Interviewer: What surface does this minibinder cover on its target, 19990_t:CDS:1 from Gigasporaceae?

The target sequence: MISKDKTSSIEEPEFALGYKLFIKLSDGTSLPTKWFKESVIIINKFLSSIYNKVISLTKNTDVLPNDYYVTFKIQKEAGASTQLVDAQDFIKFKAEYSKLTARKSDIEIYVTIIQSFVS

The starting binder: NEEEEEEEEERSNRRLLAQIRRMARRARRLYRRGGAGDLDRAIAILQRAIRLLANQALQSNAASQRRLYRVIRPVRRLLRRVKRKRAALQ

Co-folded model of the target and the binder:
């Protein structure tokens, strides 16, 4: 069997992530926030988990991942939220999470739905 | 190597699309039978198919994403048709 792993180290280790999820609908209204805890491996699986929660909480199977964007913010910190789109964003996200004495920190994940996918 | 990764992604997409076609065929059979339970099951099948496609797109390069979204469109159209028929039974 041919291994696809080009490195000898684990580049994308799992870690336990607790976060509050905020969903803003396209009309500007916000759903009630909800707390989640999950094991995260890589950005793509995390974004898939977020997608599944968006479908469940909005009850709208017409929403697709390209109809919204995802940002994060550390709870109780001032300032704008930060994009969470790719692996480089995820590296920065994990670094920020680790700094918070992580065992007690809450991260806020924001999903902002901009429009229904039409084309 | 990168060539092997692209070939695996293409194979995975082909396997997924074959699965989606089977799911759509099953949903169409249930749609034709037309019982309320049949239509509820067809809705669940098509919703799962859309979720599988969207999740694969999230894990794919840009070209694959575009192809997968093009497949999502007819699946969504069928889902809407099934939902309309189900609603008519109320």
């Amino acid at each position: 069997m041919i291994s696809k792993d080009k490195t000898s180290s684990i580049e994308e280790p799992e870690f336990a992530l607790g976060y509050k999820l905020f969903i803003k609908l396209s009309d500007g209204t916000s759903l009630p926030t909800k707390w989640f805890k999950e094991s995260v491996i890589i950005i793509n699986k995390f974004l898939s988990s977020i997608y599944n929660k968006v479908i469940s909480l909005t009850k709208n199977t017409d929403v697709l991942p390209n109809d919204y964007y995802v940002t994060f913010k550390i709870q109780k910190e001032a300032g704008a939220s930060t994009q969470l789109v790719d692996a480089q964003d995820f590296i920065k996200f994990k670094a920020e999470y680790s700094k918070l004495t992580a065992r007690k920190s809450d991260i806020e994940i924001y999903v902002t739905i901009i429009q229904s996918f039409v084309s | 190597n990168e060539e092997e990764e692209e070939e695996e992604e293409e194979r995975s997409n082909r396997r997924l699309l074959a699965q989606i076609r089977r799911m759509a065929r099953r949903a169409r059979r249930l749609y034709r039978r037309g019982g309320a339970g049949d239509l509820d099951r067809a809705i669940a099948i098509l919703q799962r198919a859309i979720r599988l496609l969207a999740n694969q797109a999230l894990q794919s390069n840009a070209a694959s994403q575009r192809r997968l979204y093009r497949v999502i469109r007819p699946v969504r159209r069928l889902l809407r048709r099934v939902k309309r028929k189900r609603a008519a039974l109320q």

Designer: It covers a helix face carrying the target's L47, S48, Y51 and N52, and the nearby stretch from T61 to N66. The binder meets these with its second and third helices. Structures and binding changes alike are computational predictions, not observations.

Interviewer: Each trial is compared with the best design so far, the reference. The first makes the binder substitutions E4->D, E8->D, A54->G and K83->Y. A54 sits against target Y51 and P65, K83 grazes T61, and the glutamates make no lasting contact. Is this tolerated without loss of predicted affinity?

Designer: No, predicted affinity drops, and no reliable bound pose emerges. Glycine removes a packing methyl group and may loosen the helix, though any of the four could contribute.

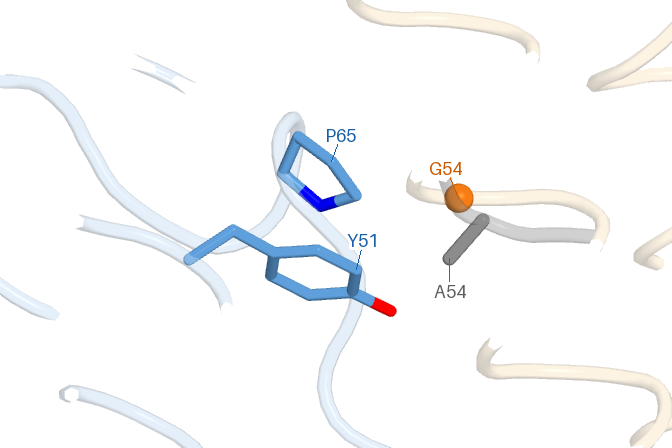
A54->G beside target Y51 and P65, with the old side chain gray, the new residue orange and the target's residues blue. Each close-up shows one of several predicted models, with close polar atoms joined by dashes; a bond that most other predictions lack is treated as absent in the text.

Interviewer: Rank E5->R, I50->T, L58->M and R76->A against the reference. L58 nestles among target L47, S48, Y51 and P65, and R76 hydrogen-bonds to target D62's backbone. I50 is marginal to the interface and E5 outside it.

Designer: The reference is predicted to bind more strongly. The variant's placement is uncertain, but alanine cannot make that hydrogen bond, and flexible methionine may fit less snugly than leucine.

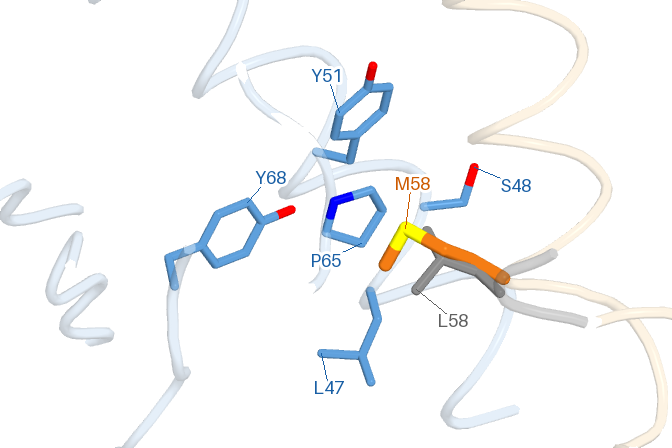
L58->M among target L47, S48, Y51 and P65.

Interviewer: With I50->F, R51->S, Q59->H and R76->L, is the binder expected to hold on as well? I50 and R51 brush target Y51, Q59 rests on target N44, and R76 makes its backbone bond.

Designer: No, its modelled hold is far weaker, with no dependable pose. Leucine's side chain cannot hydrogen-bond, and phenylalanine may crowd the interface edge.

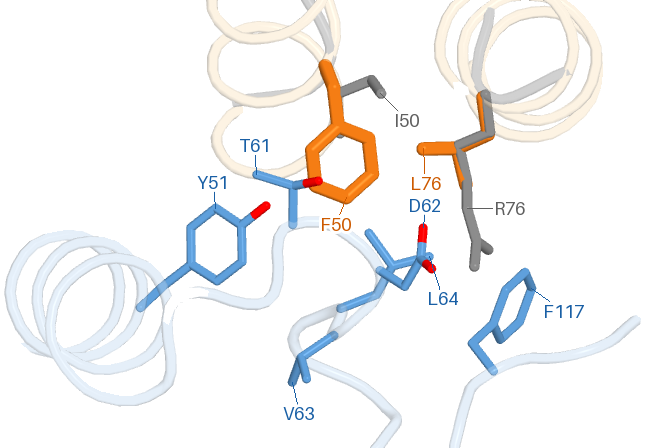
R76->L and I50->F laid onto the earlier design's pose, near target Y51, D62 and L64.

Interviewer: Are Y69->K, R73->Y, L79->A and R80->N tolerated in the third helix? Y69 lies against target L64 and N66, R80 skims D62, and the others lack steady contacts.

Designer: Yes, with predicted affinity about unchanged, so the reference stays. K69 hydrogen-bonds to target N66, Y73 grazes L64 and N66, and A79 and N80 make no lasting contact. The polar bond may offset lost packing.

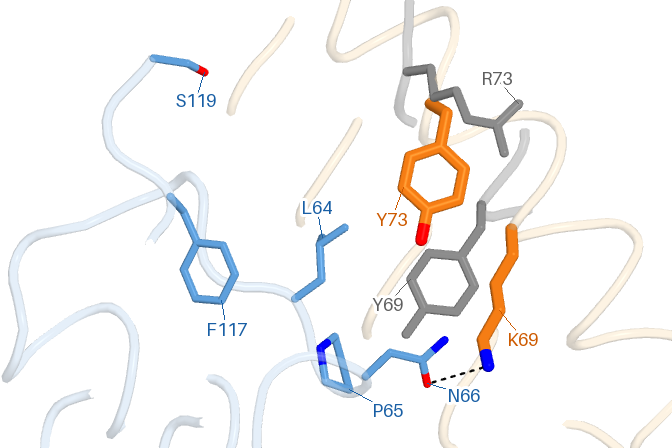
Y69->K and R73->Y near target L64, P65 and N66.

Interviewer: Which is predicted to bind more strongly, the reference or the variant with L16->A, R48->K, R51->Q and R80->N? R51 lightly touches target Y51 and N52, and R80 target D62; the others are outside the interface.

Designer: Neither; they look equivalent in the predictions, and nothing is kept. Q51 packs against target I55 and Y69 shifts from target L64 to P65, while Q59 loses target N44. Gains and losses may cancel.

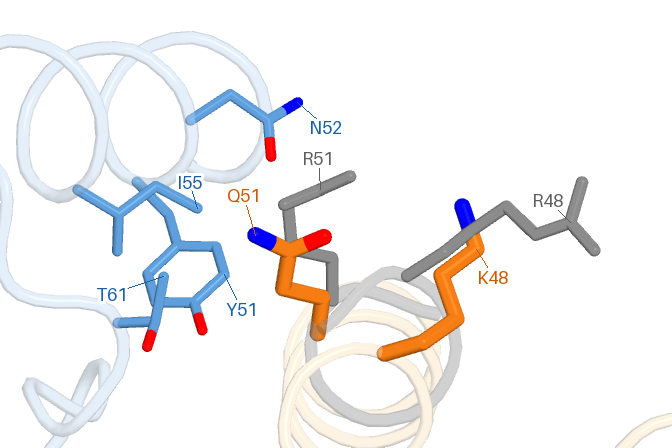
R51->Q and R48->K with target Y51, N52, I55 and T61.

Interviewer: Does the modelled hold survive E2->D, E5->L, L58->K and R76->K? The glutamates are uninvolved, while L58 contacts the patch around target Y51 and R76 the backbone of D62.

Designer: No, computed binding is far weaker, and the pose is unresolved. I suspect the cost of burying lysine's charge at 58, since the change at 76 is conservative.

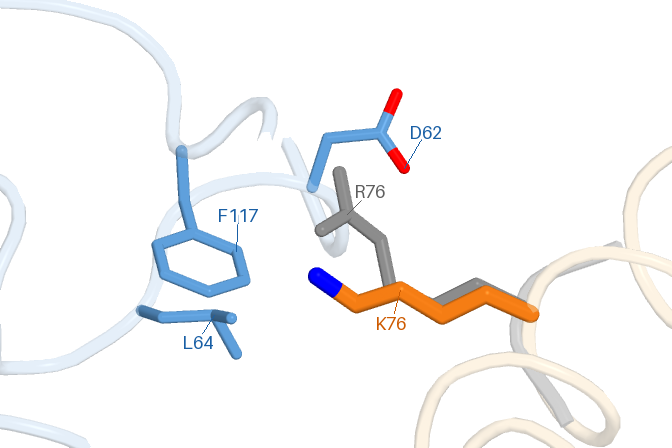
R76->K laid onto the earlier design's pose, near target D62 and L64.

Interviewer: Are E2->Q, R51->I, A54->L and I72->V tolerated? A54 meets target Y51 and P65, and I72 target L64. R51 is peripheral, and E2 has no partner.

Designer: No, much predicted affinity is lost. Without a trustworthy pose, I can only suggest that leucine overfills alanine's space, or that shorter valine loses touch with target L64.

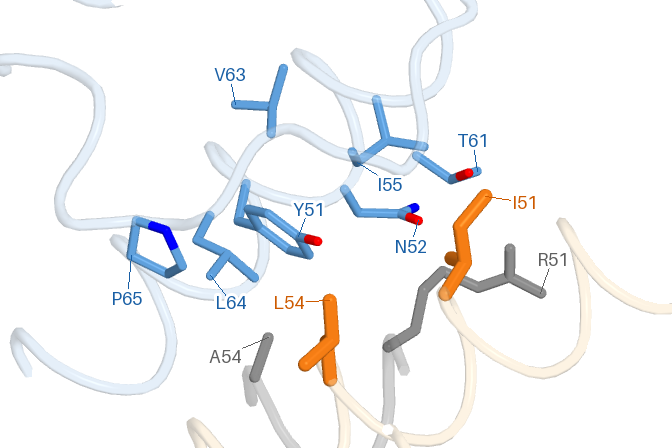
A54->L and R51->I near target Y51, I55 and P65.

Interviewer: Rank E4->K, R51->K, L58->F and R73->P against the reference. Only L58 is firmly engaged, beside target L47 and Y51.

Designer: The reference is stronger in the prediction, and the variant has no clear placement. The ring may be too bulky, and proline may disrupt the third helix.

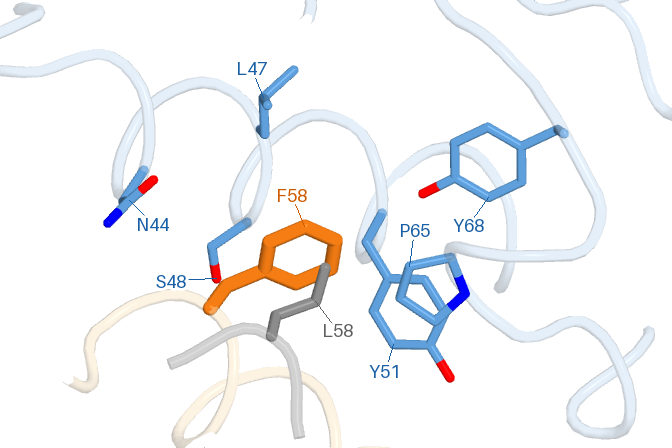
L58->F beside target L47, S48, Y51 and P65.

Interviewer: And L58->F with E2->A, E4->K and R80->Q? Beyond L58's patch, only R80's faint contact with target D62 is involved. Is that predicted to hold as well?

Designer: No, it is expected to hold less well, again without a settled pose. This loss needs no proline, which strengthens the suspicion of phenylalanine, although both trials also share E4->K.

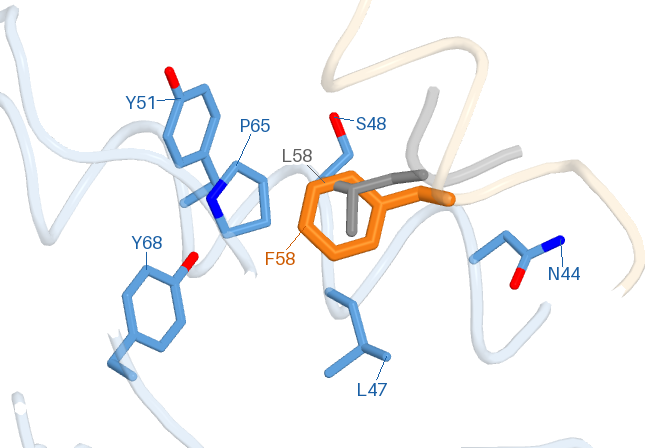
L58->F with target N44, L47, Y51 and P65.

Interviewer: Is computed affinity preserved with E8->Y, L58->W, Y69->Q and R73->H? L58 occupies its usual patch, Y69 leans on target L64 and N66, and the others have no steady partner.

Designer: No, modelled affinity falls, and the arrangement is uncertain. Tryptophan may be too large for leucine's place, and glutamine gives up an aromatic packing surface.

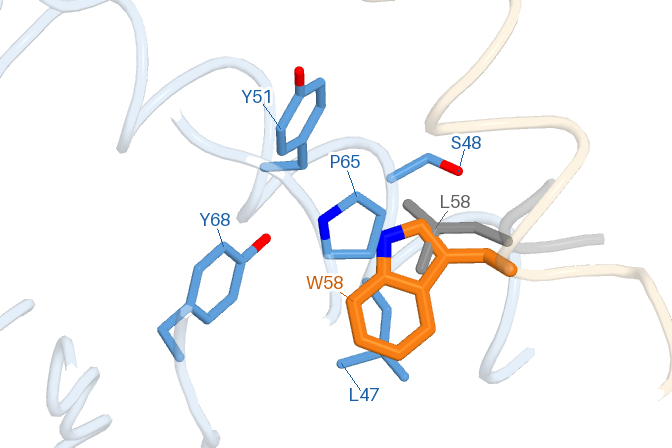
L58->W among target L47, S48, Y51 and P65.

Interviewer: How do I50->Y, R51->Y, A54->K and L58->Y rank? All four old residues border target Y51, A54 and L58 closely.

Designer: The reference is predicted to bind far more strongly. No convincing complex forms; three tyrosines and a lysine probably keep the second helix from lying close.

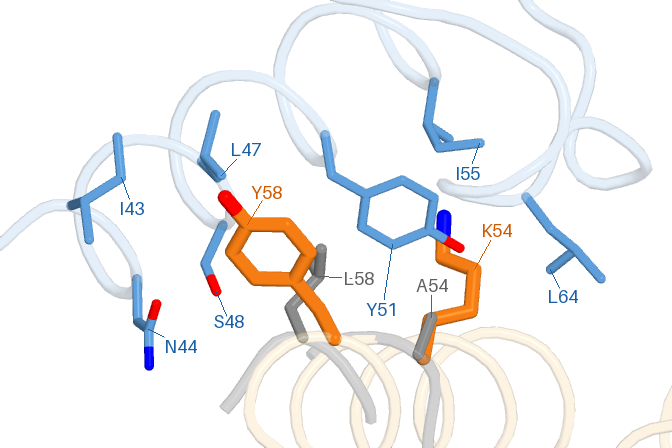
L58->Y and A54->K laid onto the earlier design's pose, near target L47, S48 and Y51.

Interviewer: Is the variant with E5->R, N55->H, Q59->I and R76->E expected to hold as well as before? N55 hydrogen-bonds to target N52, Q59 touches N44, and R76 bonds to D62's backbone. E5 is uninvolved.

Designer: No, the computed hold weakens, with no reliable pose. Histidine may not reproduce asparagine's bond, and glutamate could repel target D62.

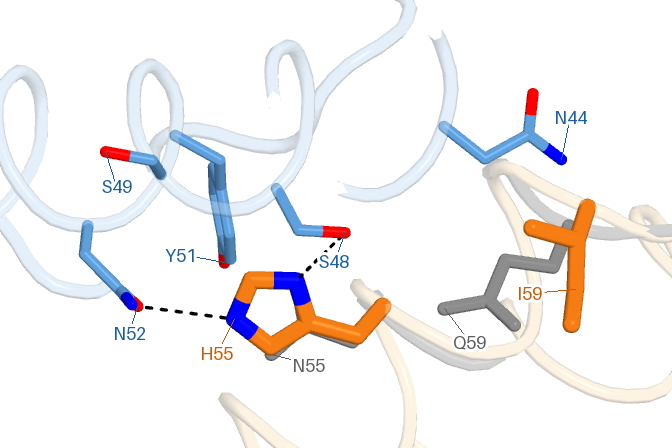
N55->H and Q59->I near target N44, S48 and N52.

Interviewer: Are E3->A, Q47->E, L52->D and K83->R tolerated? Q47 rests on target T61, K83 just reaches it, and the other two lack stable contacts.

Designer: Yes, and predicted affinity even improves, so all four enter the reference. E47 keeps the packing, while A3 and D52 remain outside the interface. R83 hydrogen-bonds to target T61 and forms a salt bridge with D62. Arginine's broad, charged tip may contribute to the gain, though it is not tested alone.

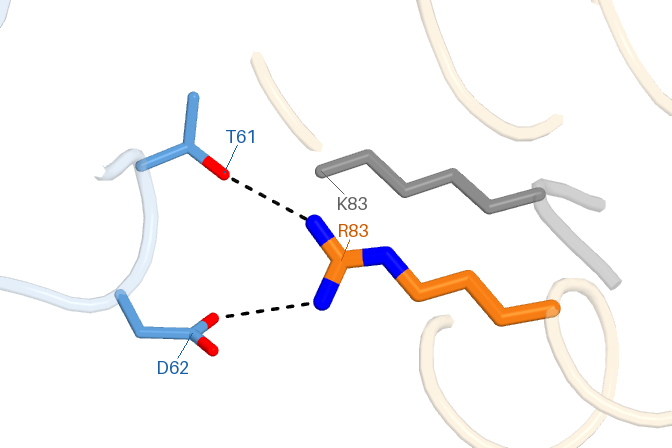
K83->R beside target T61 and D62.

Interviewer: Rank E47->Y, Q59->K, Y69->F and I72->R against this new reference. The old residues contact target T61, N44, N66 and L64 respectively, and Q59 also hydrogen-bonds to target S48.

Designer: The reference is far stronger in the model, which cannot place the variant securely. Arginine would bring charge against the nonpolar target L64, and tyrosine might crowd T61.

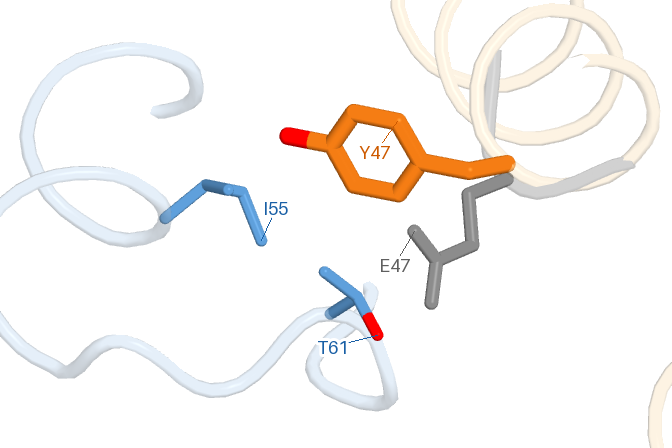
E47->Y laid onto the earlier design's pose, near target I55 and T61.

Interviewer: With L58->Y alone, is the binder expected to hold as well? L58 currently lies against target L47, Y51 and P65.

Designer: No, it is predicted to hold far less well, and here one substitution is responsible. There is no credible pose to inspect, but the site seems to need leucine's compact, nonpolar shape, consistent with the losses in every variant that replaces it.

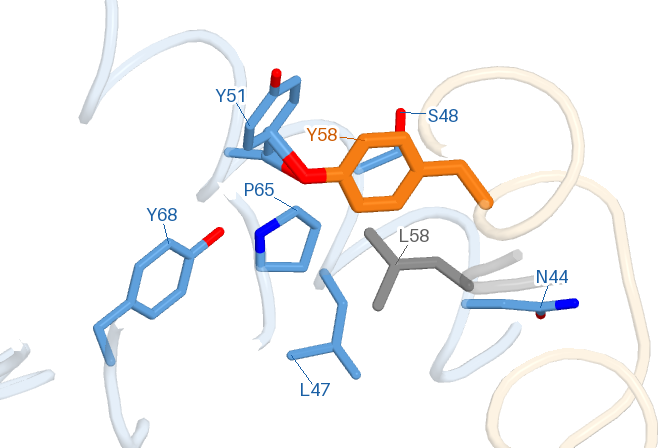
L58->Y among target L47, S48, Y51 and P65.

Interviewer: Is R51->I tolerated alone? The arginine only skims target Y51 and I55.

Designer: Yes, and computed affinity improves greatly, making this the reference. I51 packs against target I55 and T61, while target S48 gains a hydrogen bond from N55 and packing from L58. A branched hydrophobic side chain apparently seats the helix better. The earlier loss involving R51->I therefore probably comes from its companions.

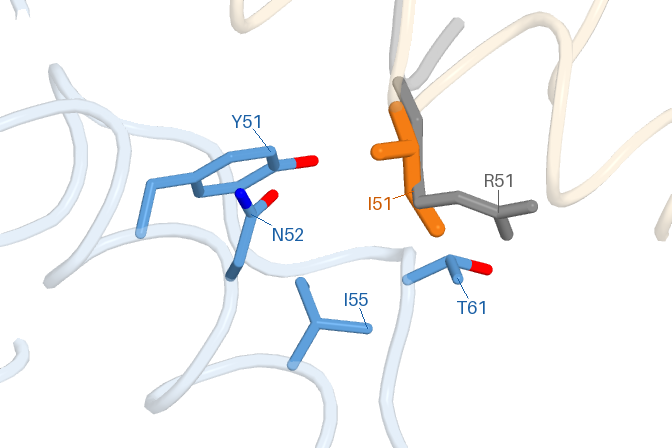
R51->I near target Y51, N52, I55 and T61.

Interviewer: Which is modelled as stronger, that reference or the variant with N13->I, R48->Q, Q59->N and R76->K? Q59 hydrogen-bonds to target S48, R76 now lies against target L64, and the others make no steady contact.

Designer: The variant appears stronger in the prediction and is kept. N59 retains the bond to target S48, K76 hydrogen-bonds to target D62's backbone, and I13 and Q48 stay out of contact. The restored backbone bond may help, but no substitution is isolated. The result also suggests that L58->K drives the earlier loss involving R76->K.

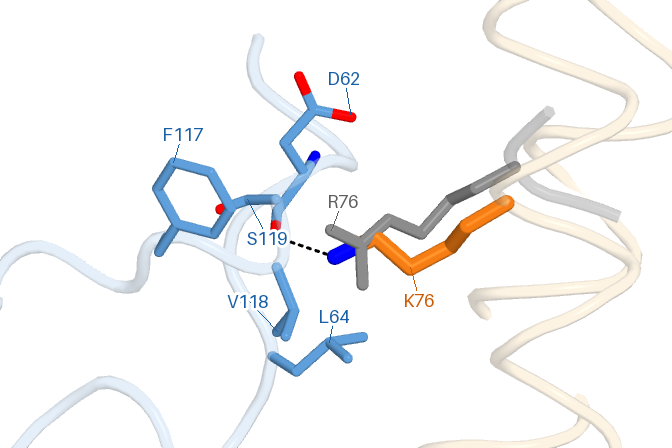
R76->K near target D62, L64 and F117.

Interviewer: Which design comes out best overall?

Designer: That one: NEAEEEEEEERSIRRLLAQIRRMARRARRLYRRGGAGDLDRAIAILEQAIIDLANQALNSNAASQRRLYRVIRPVKRLLRRVRRKRAALQ

It carries E3->A, N13->I, Q47->E, R48->Q, R51->I, L52->D, Q59->N, R76->K and K83->R. It is predicted to bind far better than the start, with moderate confidence in the interface.

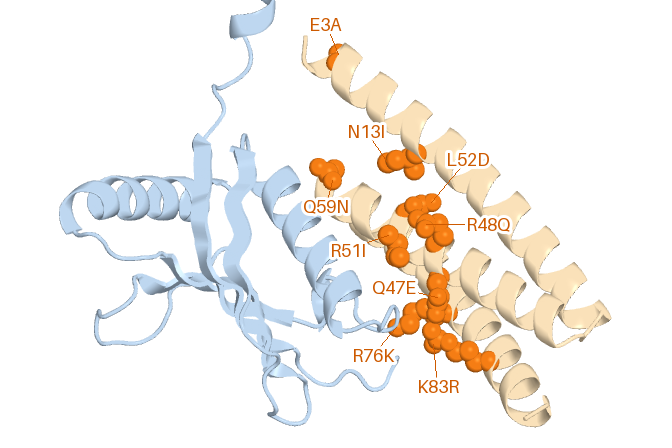
The whole final complex, with the target pale blue, the binder pale orange and side chains that differ from the start as orange spheres.

Interviewer: So what does this target want from a binder?

Designer: The predictions favor a closely fitted nonpolar strip on the second helix: isoleucine at 51 against target I55 and T61, small alanine at 54 against Y51 and P65, and leucine at 58 among L47, S48, Y51 and P65. The evidence is firmest for binder positions 51 and 58, where single substitutions isolate the effects.

Around that strip, they favor asparagines at 55 and 59 bonding to target S48, with N55 also reaching target N52, and E47 resting on target T61. On the third helix, I72 and Y69 cover target L64, though 69 can accept lysine. Positively charged K76 and R83 engage the target loop at T61 and D62.

The predictions argue against aromatic or charged residues at 58. More tentatively, since these changes come in groups, they disfavor methionine there, glycine or bulk at 54, charge at 72, and nonpolar or acidic residues at 76.